Side-chain changes in a nanobody modelled against a Fructilactobacillus TetR family protein

An isoleucine on a helix otherwise rich in aspartate and glutamate is the most distinctive residue of this site. The target is a TetR family transcriptional regulator C-terminal domain-containing protein from Fructilactobacillus, and the binder is a 125-residue nanobody (VHH). All structures and all effects on binding described here come from computational prediction, not from experiment.

Target sequence: MNQTDRRVRKTKQAIHASLEHLLQSTSSLEQISVTQICDQADIGRKTFYSHYADKYALMDDFLTDYLDELRITCTNVTDPHDVAKKTAIWVAFFWEHRRFFRLLFADQGPYQFRQKLFDFTYEQFIEKLELPPSAAVRFICHGIDGLINDLVTSQTEPDQTALVQEITRLLQLNLDSLQS

Starting nanobody: EVQLVESGGGLVQPGGSLRLSCAASGVTSDLYLLGWFRQAPGKGREFVATHLDLSFRDRTNYADSVKGRFTISRDNAGNSVYLQMNSLRAEDTAVYYCLFTGLKPGKPPELYLYWGQGTQVTVSS

Predicted structure:
């Protein structure tokens, strides 16, 4: 990795650490300005704009990297029928990063981020089954996304074991119905 | 094209230590994940440890069965990963595989995986 690549990575790391810090005390994306991000990251606004057009481009990059992390993490689930293991990984992941996802997927969040999550859910749970488009497929994907939204907006930590068991049962029943 | 070469396996007594190495060659893209998986006779491959390199952070993860005993690390040149295995037990006996996982740009991005040929670790008295 050359020196320019290392500088770009270090700058992005500082920007993302700044956003994570601001999310500890801020409940709305509207309350976070590029100036605040830059001040916390100890960088100039020109440097920020060399990487991102605005704070929404930053949030999209952050979302993409989180979904890529989850995608890679789930590659250790080698049995495609082990829905329970994948569900457990998802619940733990979204709960860990709930402050970020709460902002993106709450009712006031940009629709494009909800669409990106829907596309990811379809990729991860449906796409390999090669099922035709249907209301049932949309029901499953919207159901998963709705439960993720409930999880990340919860004021108290849920019983993750119980939640995983409930979601896994519902997924297995619905998927079995579509393949019979 | 991408090739992964594991080394450092062998026979060791319970309580002993081994250090596994994995050298990657032919890598032309950013490296997102380097890690170790293992396969005991008659079982599927099981996750051991990963080092995940993202554009803005990195993360190490360990299977519960190896936490506190195994340590993953990588060199600054970028394409080698190491697994220090301490306090080895009979149940650690397996073929250990190095894994590289990367992403090709796209909508959606495409995962591509390269596996090493494996190195045998045997824990026996």
């Amino acid at each position: 990795m050359n020196q320019t690549d290392r500088r770009v990575r270090k700058t992005k790391q500082a920007i993302h650490a700044s956003l994570e810090h601001l999310l500890q005390s801020t409940s709305s994306l509207e309350q976070i300005s590029v100036t605040q991000i830059c001040d916390q990251a100890d960088i100039g606004r020109k440097t920020f704009y060399s990487h991102y057009a605005d704070k929404y481009a930053l949030m999209d990059d952050f979302l993409t990297d989180y979904l890529d992390e989850l995608r890679i993490t789930c590659t250790n689930v080698t049995d495609p029928h082990d829905v329970a293991k994948k569900t457990a990984i998802w619940v733990a992941f979204f709960w860990e990063h709930r402050r970020f996802f709460r902002l993106l997927f709450a009712d006031q969040g940009p629709y494009q981020f909800r669409q990106k999550l829907f596309d990811f859910t379809y990729e991860q749970f449906i796409e390999k089954l090669e099922l035709p488009p249907s209301a049932a497929v949309r029901f499953i994907c919207h159901g998963i996304d709705g439960l993720i939204n409930d999880l990340v907006t919860s004021q108290t930590e849920p019983d993750q074991t119980a939640l995983v068991q409930e979601i896994t049962r519902l997924l297995q029943l619905n998927l079995d119905s579509l393949q019979s | 094209e991408v090739q992964l070469v594991e080394s450092g396996g062998g026979l060791v007594q319970p309580g002993g230590s081994l250090r596994l190495s994995c050298a990657a060659s032919g890598v032309t893209s950013d490296l997102y994940l380097l890690g170790w998986f293992r396969q005991a006779p008659g079982k599927g491959r099981e996750f051991v440890a990963t080092h995940l390199d993202l554009s803005f952070r990195d993360r190490t993860n360990y299977a519960d069965s190896v936490k506190g005993r195994f340590t993953i690390s990588r060199d600054n040149a970028g394409n080698s990963v190491y697994l220090q295995m301490n306090s080895l037990r009979a149940e650690d006996t397996a073929v250990y595989y190095c894994l590289f996982t990367g992403l090709k740009p796209g909508k959606p991005p495409e995962l591509y995986l390269y596996w090493g040929q494996g190195t045998q670790v045997t824990v026996s008295s």

Numbering is sequential along each chain and follows no antibody scheme. The isoleucine is target I72, which shares its helix with D65, D68 and E69. In the starting model, binder CDR2 lies across this helix and reaches a second one bearing target R9, Q13 and H16. CDR3 contacts target D68, R71, I72, T75 and E123, while binder framework residues F37 and F47 rest on target N76. Each design is made from, and compared with, the best one so far, called the reference.

1. L52D is predicted to weaken binding. In the reference, this CDR2 leucine lies against target E69 and I72, whereas the variant cannot be placed on the target with confidence. Aspartate probably suits neither neighbour, since it brings a like charge to the glutamate and offers little nonpolar surface to the isoleucine. The starting design remains the reference.

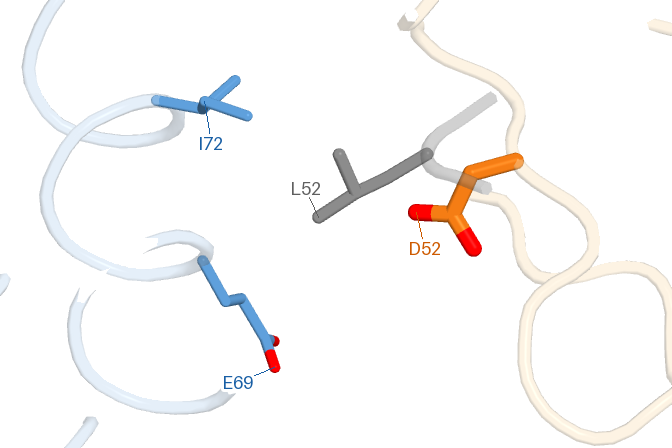
L52D beside target E69 and I72, with the variant laid onto the earlier pose, the old side chain in gray, the new one in orange and target residues in blue. Only one of the repeated predictions is pictured each time, with dashes for its possible hydrogen bonds; the description keeps to bonds found in a majority of the models.

2. S55D/R57Q scores below the reference. Before these CDR2 changes, binder S55 hydrogen-bonds to target D65, and binder R57 rests on target Y66 and forms a salt bridge with E69. Afterwards there is no reliable pose. Adding a negative charge and removing a positive one could each be costly against an acidic helix, but this design cannot separate the two. Neither is kept.

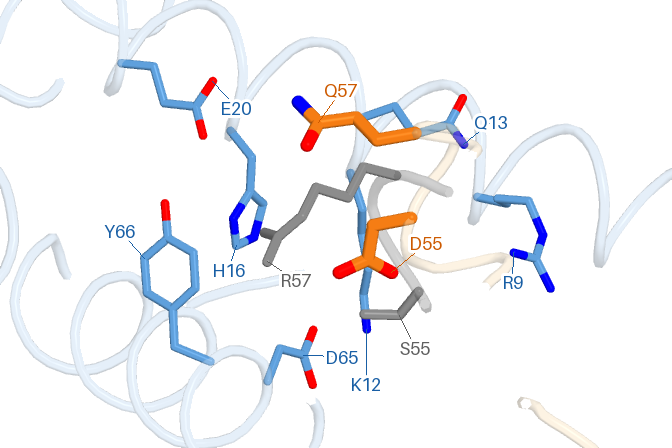
S55D/R57Q laid onto the earlier pose, near target residues including R9, D65 and Y66.

3. L52I is expected to enhance affinity. The isoleucine keeps the leucine's contact with target I72 but no longer presses on E69, and binder F56 gains a contact with target D61. A side chain that branches closer to the backbone may fit the nonpolar patch while leaving the neighbouring carboxylate more room. This design becomes the reference.

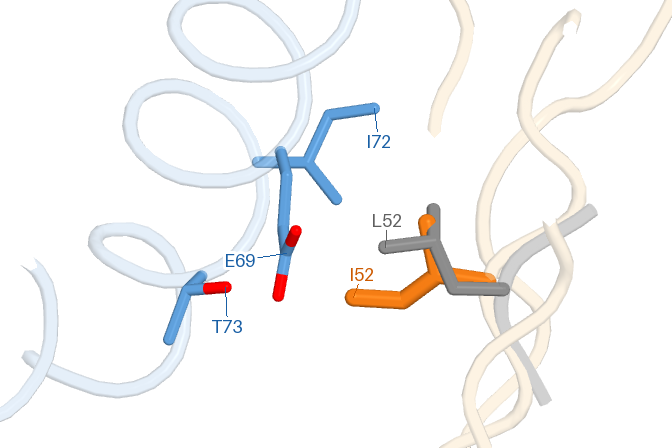
L52I with target E69, I72 and T73.

4. S55D, now on its own, is predicted to be severely damaging. In the reference, binder S55 makes a backbone hydrogen bond to target D65; the variant has no dependable pose. Repulsion between the new carboxylate and D65 is a plausible cause, and the serine stays.

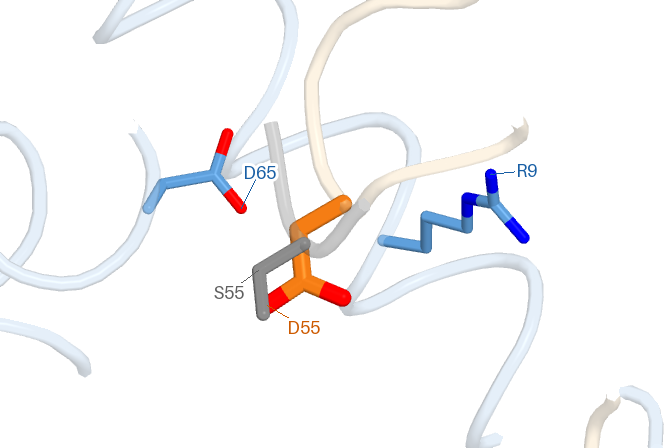
S55D with target R9 and D65.

5. S55Y is predicted to be tolerated, scoring about level with the reference. The backbone hydrogen bond to target D65 disappears, and the tyrosine instead lies against target R9 and makes a backbone hydrogen bond to Q13. The position can therefore accommodate a large ring, apparently by trading contact with one helix for contact with the other. With no clear gain, the change is not adopted.

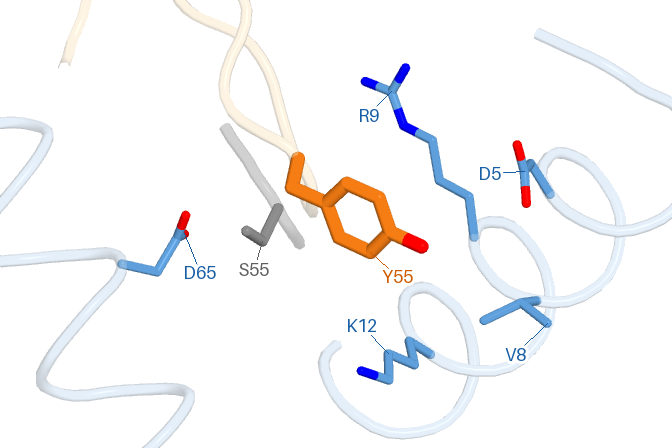
S55Y with target D5, V8, R9, K12 and D65.

6. P109L/L113V is expected to reduce affinity sharply. Both positions are in CDR3, where P109 sits against target R71 and L113 only grazes target T75. The model finds no trustworthy arrangement for the variant. Proline restricts the backbone, so its loss may loosen the loop, although the valine could also contribute. Both changes are discarded.

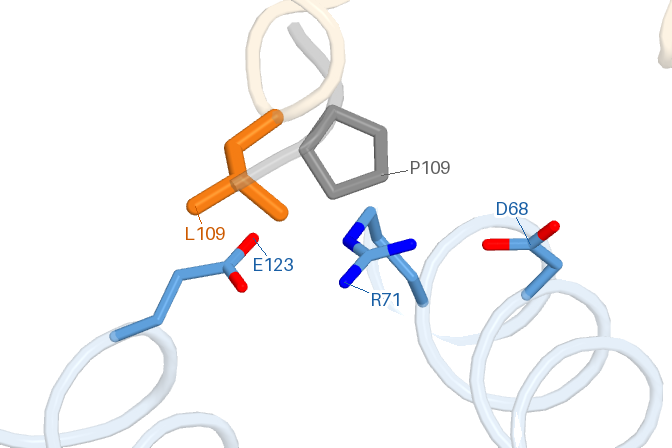
P109L with target D68, R71 and E123.

7. S55N scores below the reference. Serine's backbone hydrogen bond to target D65 again gives way to an uncertain pose. Because asparagine is neutral, charge cannot be the only constraint here, and the tolerated tyrosine argues against a simple size limit. The contacts leave this loss unexplained, and S55 is retained.

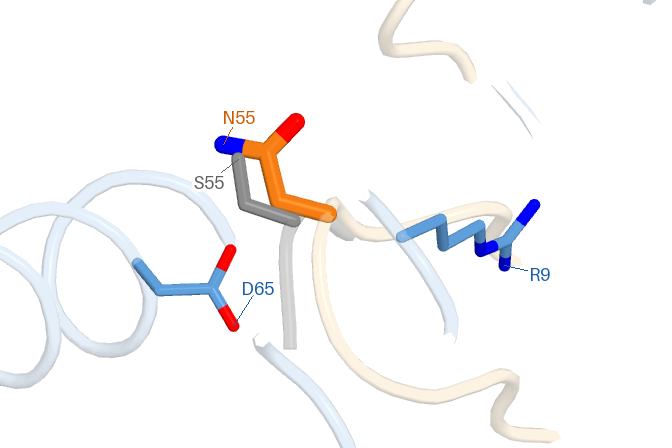
S55N with target R9 and D65.

8. L31T is predicted to be strongly advantageous. The CDR1 leucine has no consistent contact with the target, and the threonine only brushes target D68 and I72. In CDR3, binder L111 gains a contact with I72 while L103 loses one. These small shifts do not explain so large an effect, though a shorter, more polar residue may help the loops settle beside the acidic helix. The design is the new reference.

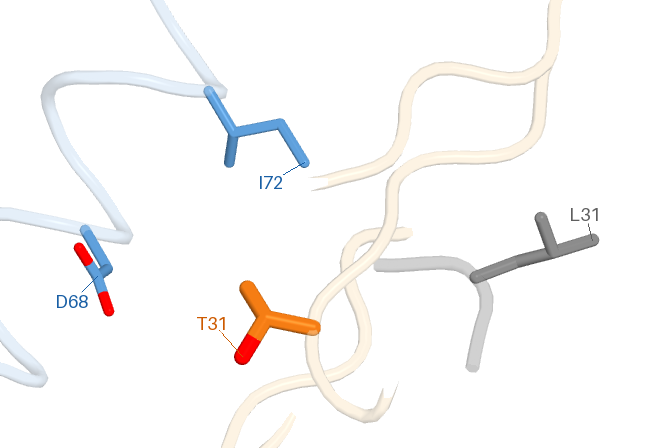
L31T near target D68 and I72, with the old binder laid onto the new pose.

9. L103F is predicted to weaken binding greatly. The CDR3 leucine lies on target D68, and the phenylalanine extends this contact to R71 and I72, while binder L111 loses its hold on I72. The rigid ring may crowd the space that the two leucines share along the helix. Touching more of the target brings no benefit here, and L103 stays.

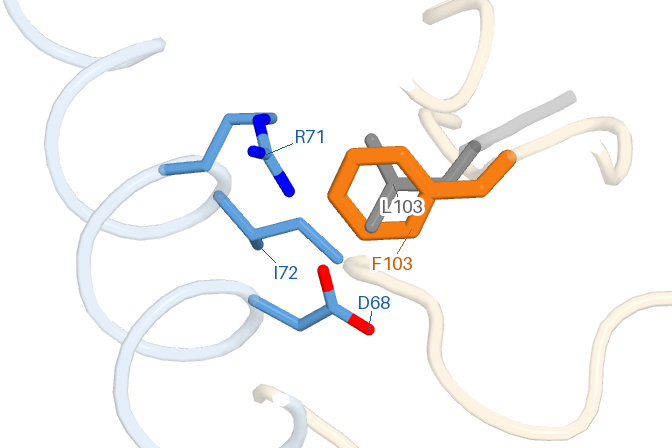
L103F with target D68, R71 and I72.

10. L54K scores far below the reference. This CDR2 leucine contacts target E69 and makes a backbone hydrogen bond to R9. The lysine gives up both and forms a salt bridge with target D65, which loses its backbone hydrogen bond to binder S55 and its salt bridge to binder R57. The added charge seems to compete for an aspartate that the loop already engages, so the leucine is kept.

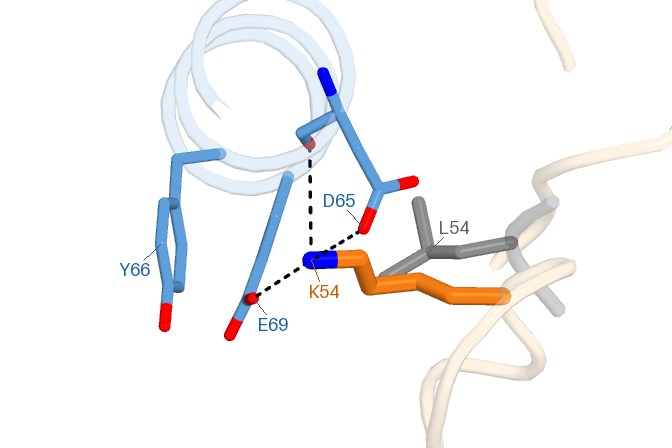
L54K with target D65, Y66 and E69.

11. L33G/F56Y is predicted to strengthen binding. In CDR1, L33 rests on target I72, which the glycine hardly reaches, and binder L103 replaces L111 against that residue. In CDR2, the tyrosine preserves the phenylalanine's contacts with target K12, Q13, H16 and D65, adding a hydrogen bond to H16 and a backbone hydrogen bond to Q13. Either the extra room near I72 or the new bonds could be responsible, and this design alone cannot tell which. Both changes pass into the reference.

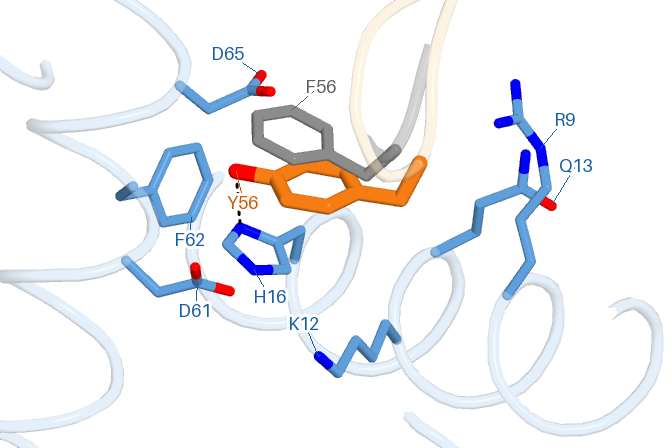
F56Y among target residues including K12, Q13, H16 and D65.

12. Y56S is expected to leave affinity about the same. The serine still touches target K12 and H16, but exchanges the tyrosine's hydrogen bonds to Q13 and H16 for side-chain and backbone bonds to target D65. An aromatic ring thus appears dispensable here, perhaps because the new polar contacts compensate. The reference keeps Y56.

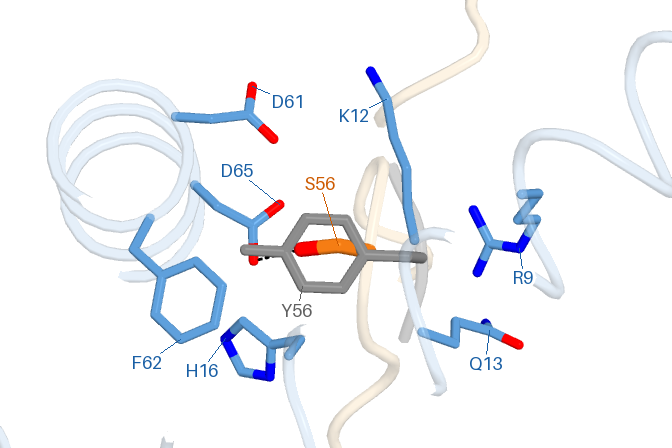
Y56S among target residues including K12, Q13, H16 and D65.

13. For L54Y, the predicted effect is highly damaging. The backbone hydrogen bond to target R9 survives, but the side chain moves from target D68 and E69 to D65 and E69, hydrogen-bonding to the latter. Binder S55 and R57 lose their bonds to D65, binder Y56 loses its bond to target H16, and R57 picks up a salt bridge with target E20. Like lysine, tyrosine seems to intrude on D65 and unsettle the rest of CDR2. The change is dropped.

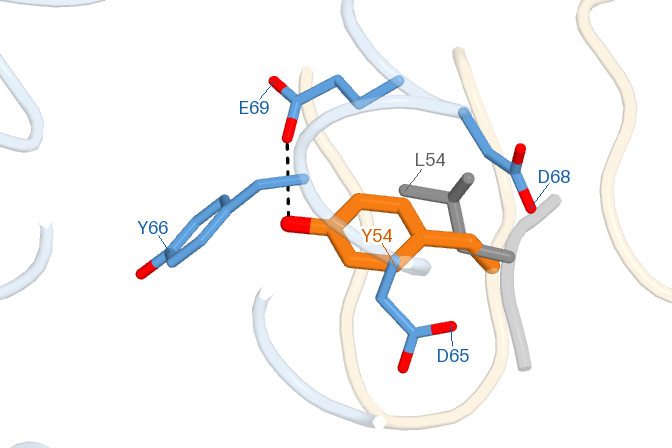
L54Y with target D65, Y66, D68 and E69.

14. P108S is predicted to be tolerated, with no clear gain or loss. The CDR3 proline touches target E123, whereas the serine has no persistent partner. The backbone hydrogen bond from binder S55 to target D65 and the contact of binder L103 with target I72 also lapse. The E123 contact is probably peripheral, and the reference is unchanged.

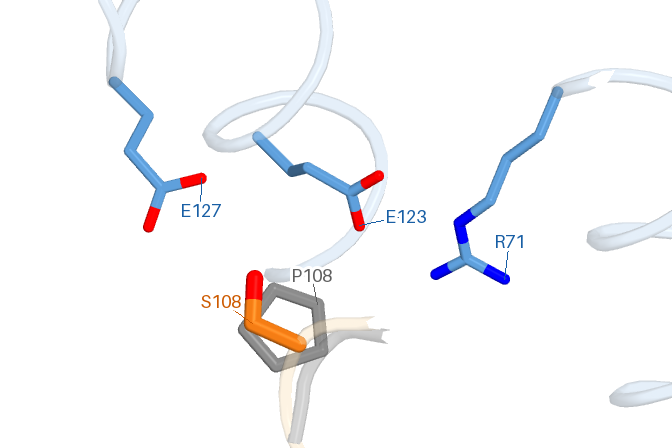
P108S with target R71, E123 and E127.

15. L111V scores about the same as the reference. The CDR3 leucine rests on target T75, while the shorter valine only skims T75 and R71. Binder L113 now contacts T75 and binder L103 contacts R71, so neighbouring leucines may make up the difference. L111 is retained.

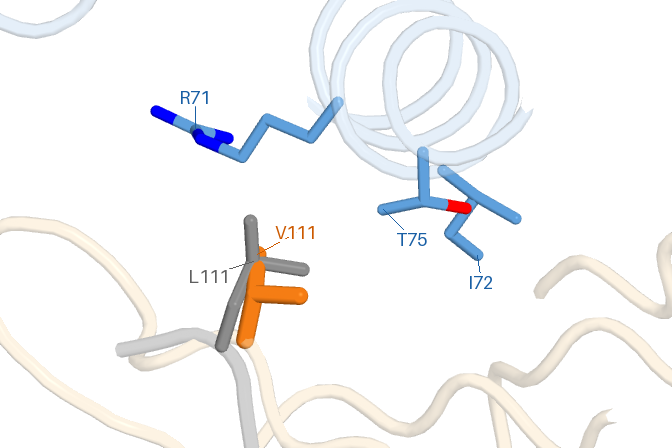
L111V with target R71, I72 and T75.

16. Y56F is predicted to be neutral for binding. The phenylalanine loses the hydrogen bond to target H16 but keeps the backbone bond to Q13, and lies against K12, H16, F62 and D65. Because this reverses one half of design 11 at no evident cost, the earlier gain more likely stems from L33G than from the tyrosine hydroxyl. Y56 nevertheless remains in the reference.

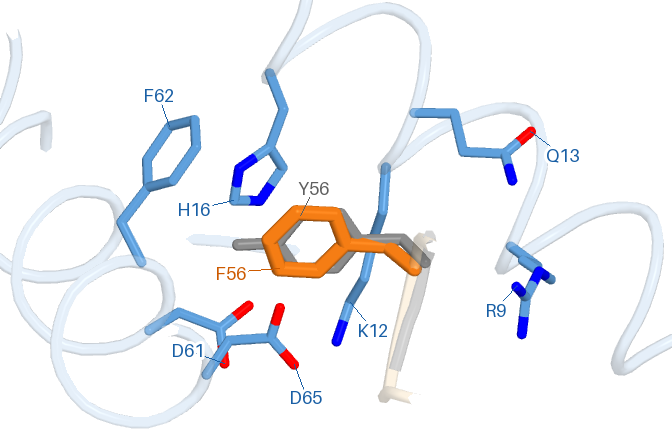
Y56F among target residues including K12, Q13, H16, F62 and D65.

17. S55F/L111F is expected to reduce affinity. Binder S55 makes backbone hydrogen bonds to target R9 and D65; the phenylalanine bonds to R9 and Q13 instead and lies against R9 and K12. At binder position 111, the ring adds target R71 to the existing T75 contact. Binder Y56 swaps its bonds to target Q13 and H16 for one to D61, and binder R57 loses a backbone hydrogen bond to R9. CDR2 appears to shift, but the loss cannot be assigned to either change, and neither is kept.

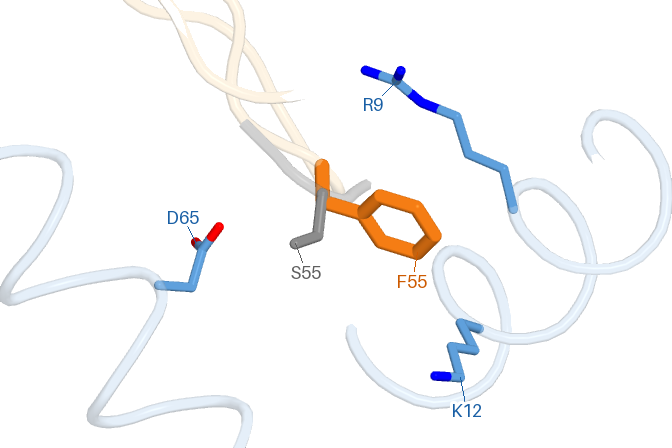
S55F with target R9, K12 and D65.

The best design overall is design 11, which carries L31T/L33G/L52I/F56Y. It scores far above the starting nanobody, and its interface is predicted with confidence.

Final nanobody: EVQLVESGGGLVQPGGSLRLSCAASGVTSDTYGLGWFRQAPGKGREFVATHIDLSYRDRTNYADSVKGRFTISRDNAGNSVYLQMNSLRAEDTAVYYCLFTGLKPGKPPELYLYWGQGTQVTVSS

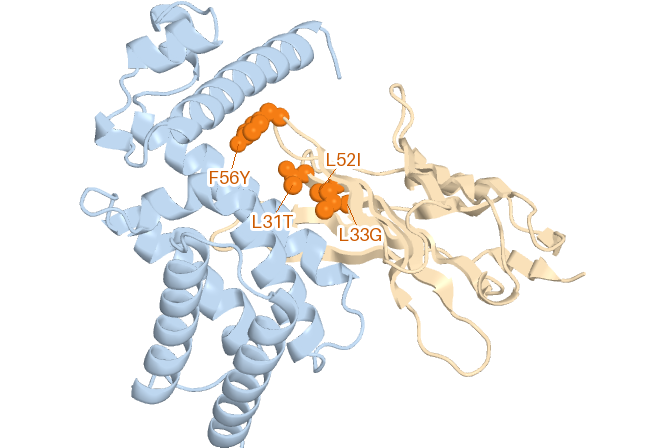
The final complex, with the target in pale blue, the binder in pale orange and the side chains that differ from the start as orange spheres.

Around target I72, the predictions favor nonpolar side chains of moderate size, supported by small residues in CDR1. Binder I52, T101 and L103 cover the isoleucine, with threonine preferred to leucine at position 31 and, less directly, glycine at 33. Further along, binder P109 meets target R71, T101 and L111 meet T75, and framework F37 and F47 cover N76, although the individual worth of several of these contacts is untested.

On the acidic part of the helix, the predictions favor an undisturbed CDR2. Binder L54 lies on target D68 and E69, and S55 bridges R9 and D65 through backbone hydrogen bonds. Binder R57 pairs with target D65 and E69, and R59 with E69 and E96; neither arginine is changed alone. There is more latitude at binder position 56, which accepts tyrosine, phenylalanine or serine, as well as for tyrosine at 55, serine at 108 and valine at 111.

The predictions disfavor aspartate at binder position 52 or 55, asparagine at 55, lysine or tyrosine at 54, and phenylalanine at 103, along with the pairs P109L/L113V and S55F/L111F. On this target, a new salt bridge or a larger contact surface is a poor guide to predicted affinity when it displaces the contacts of neighbouring residues.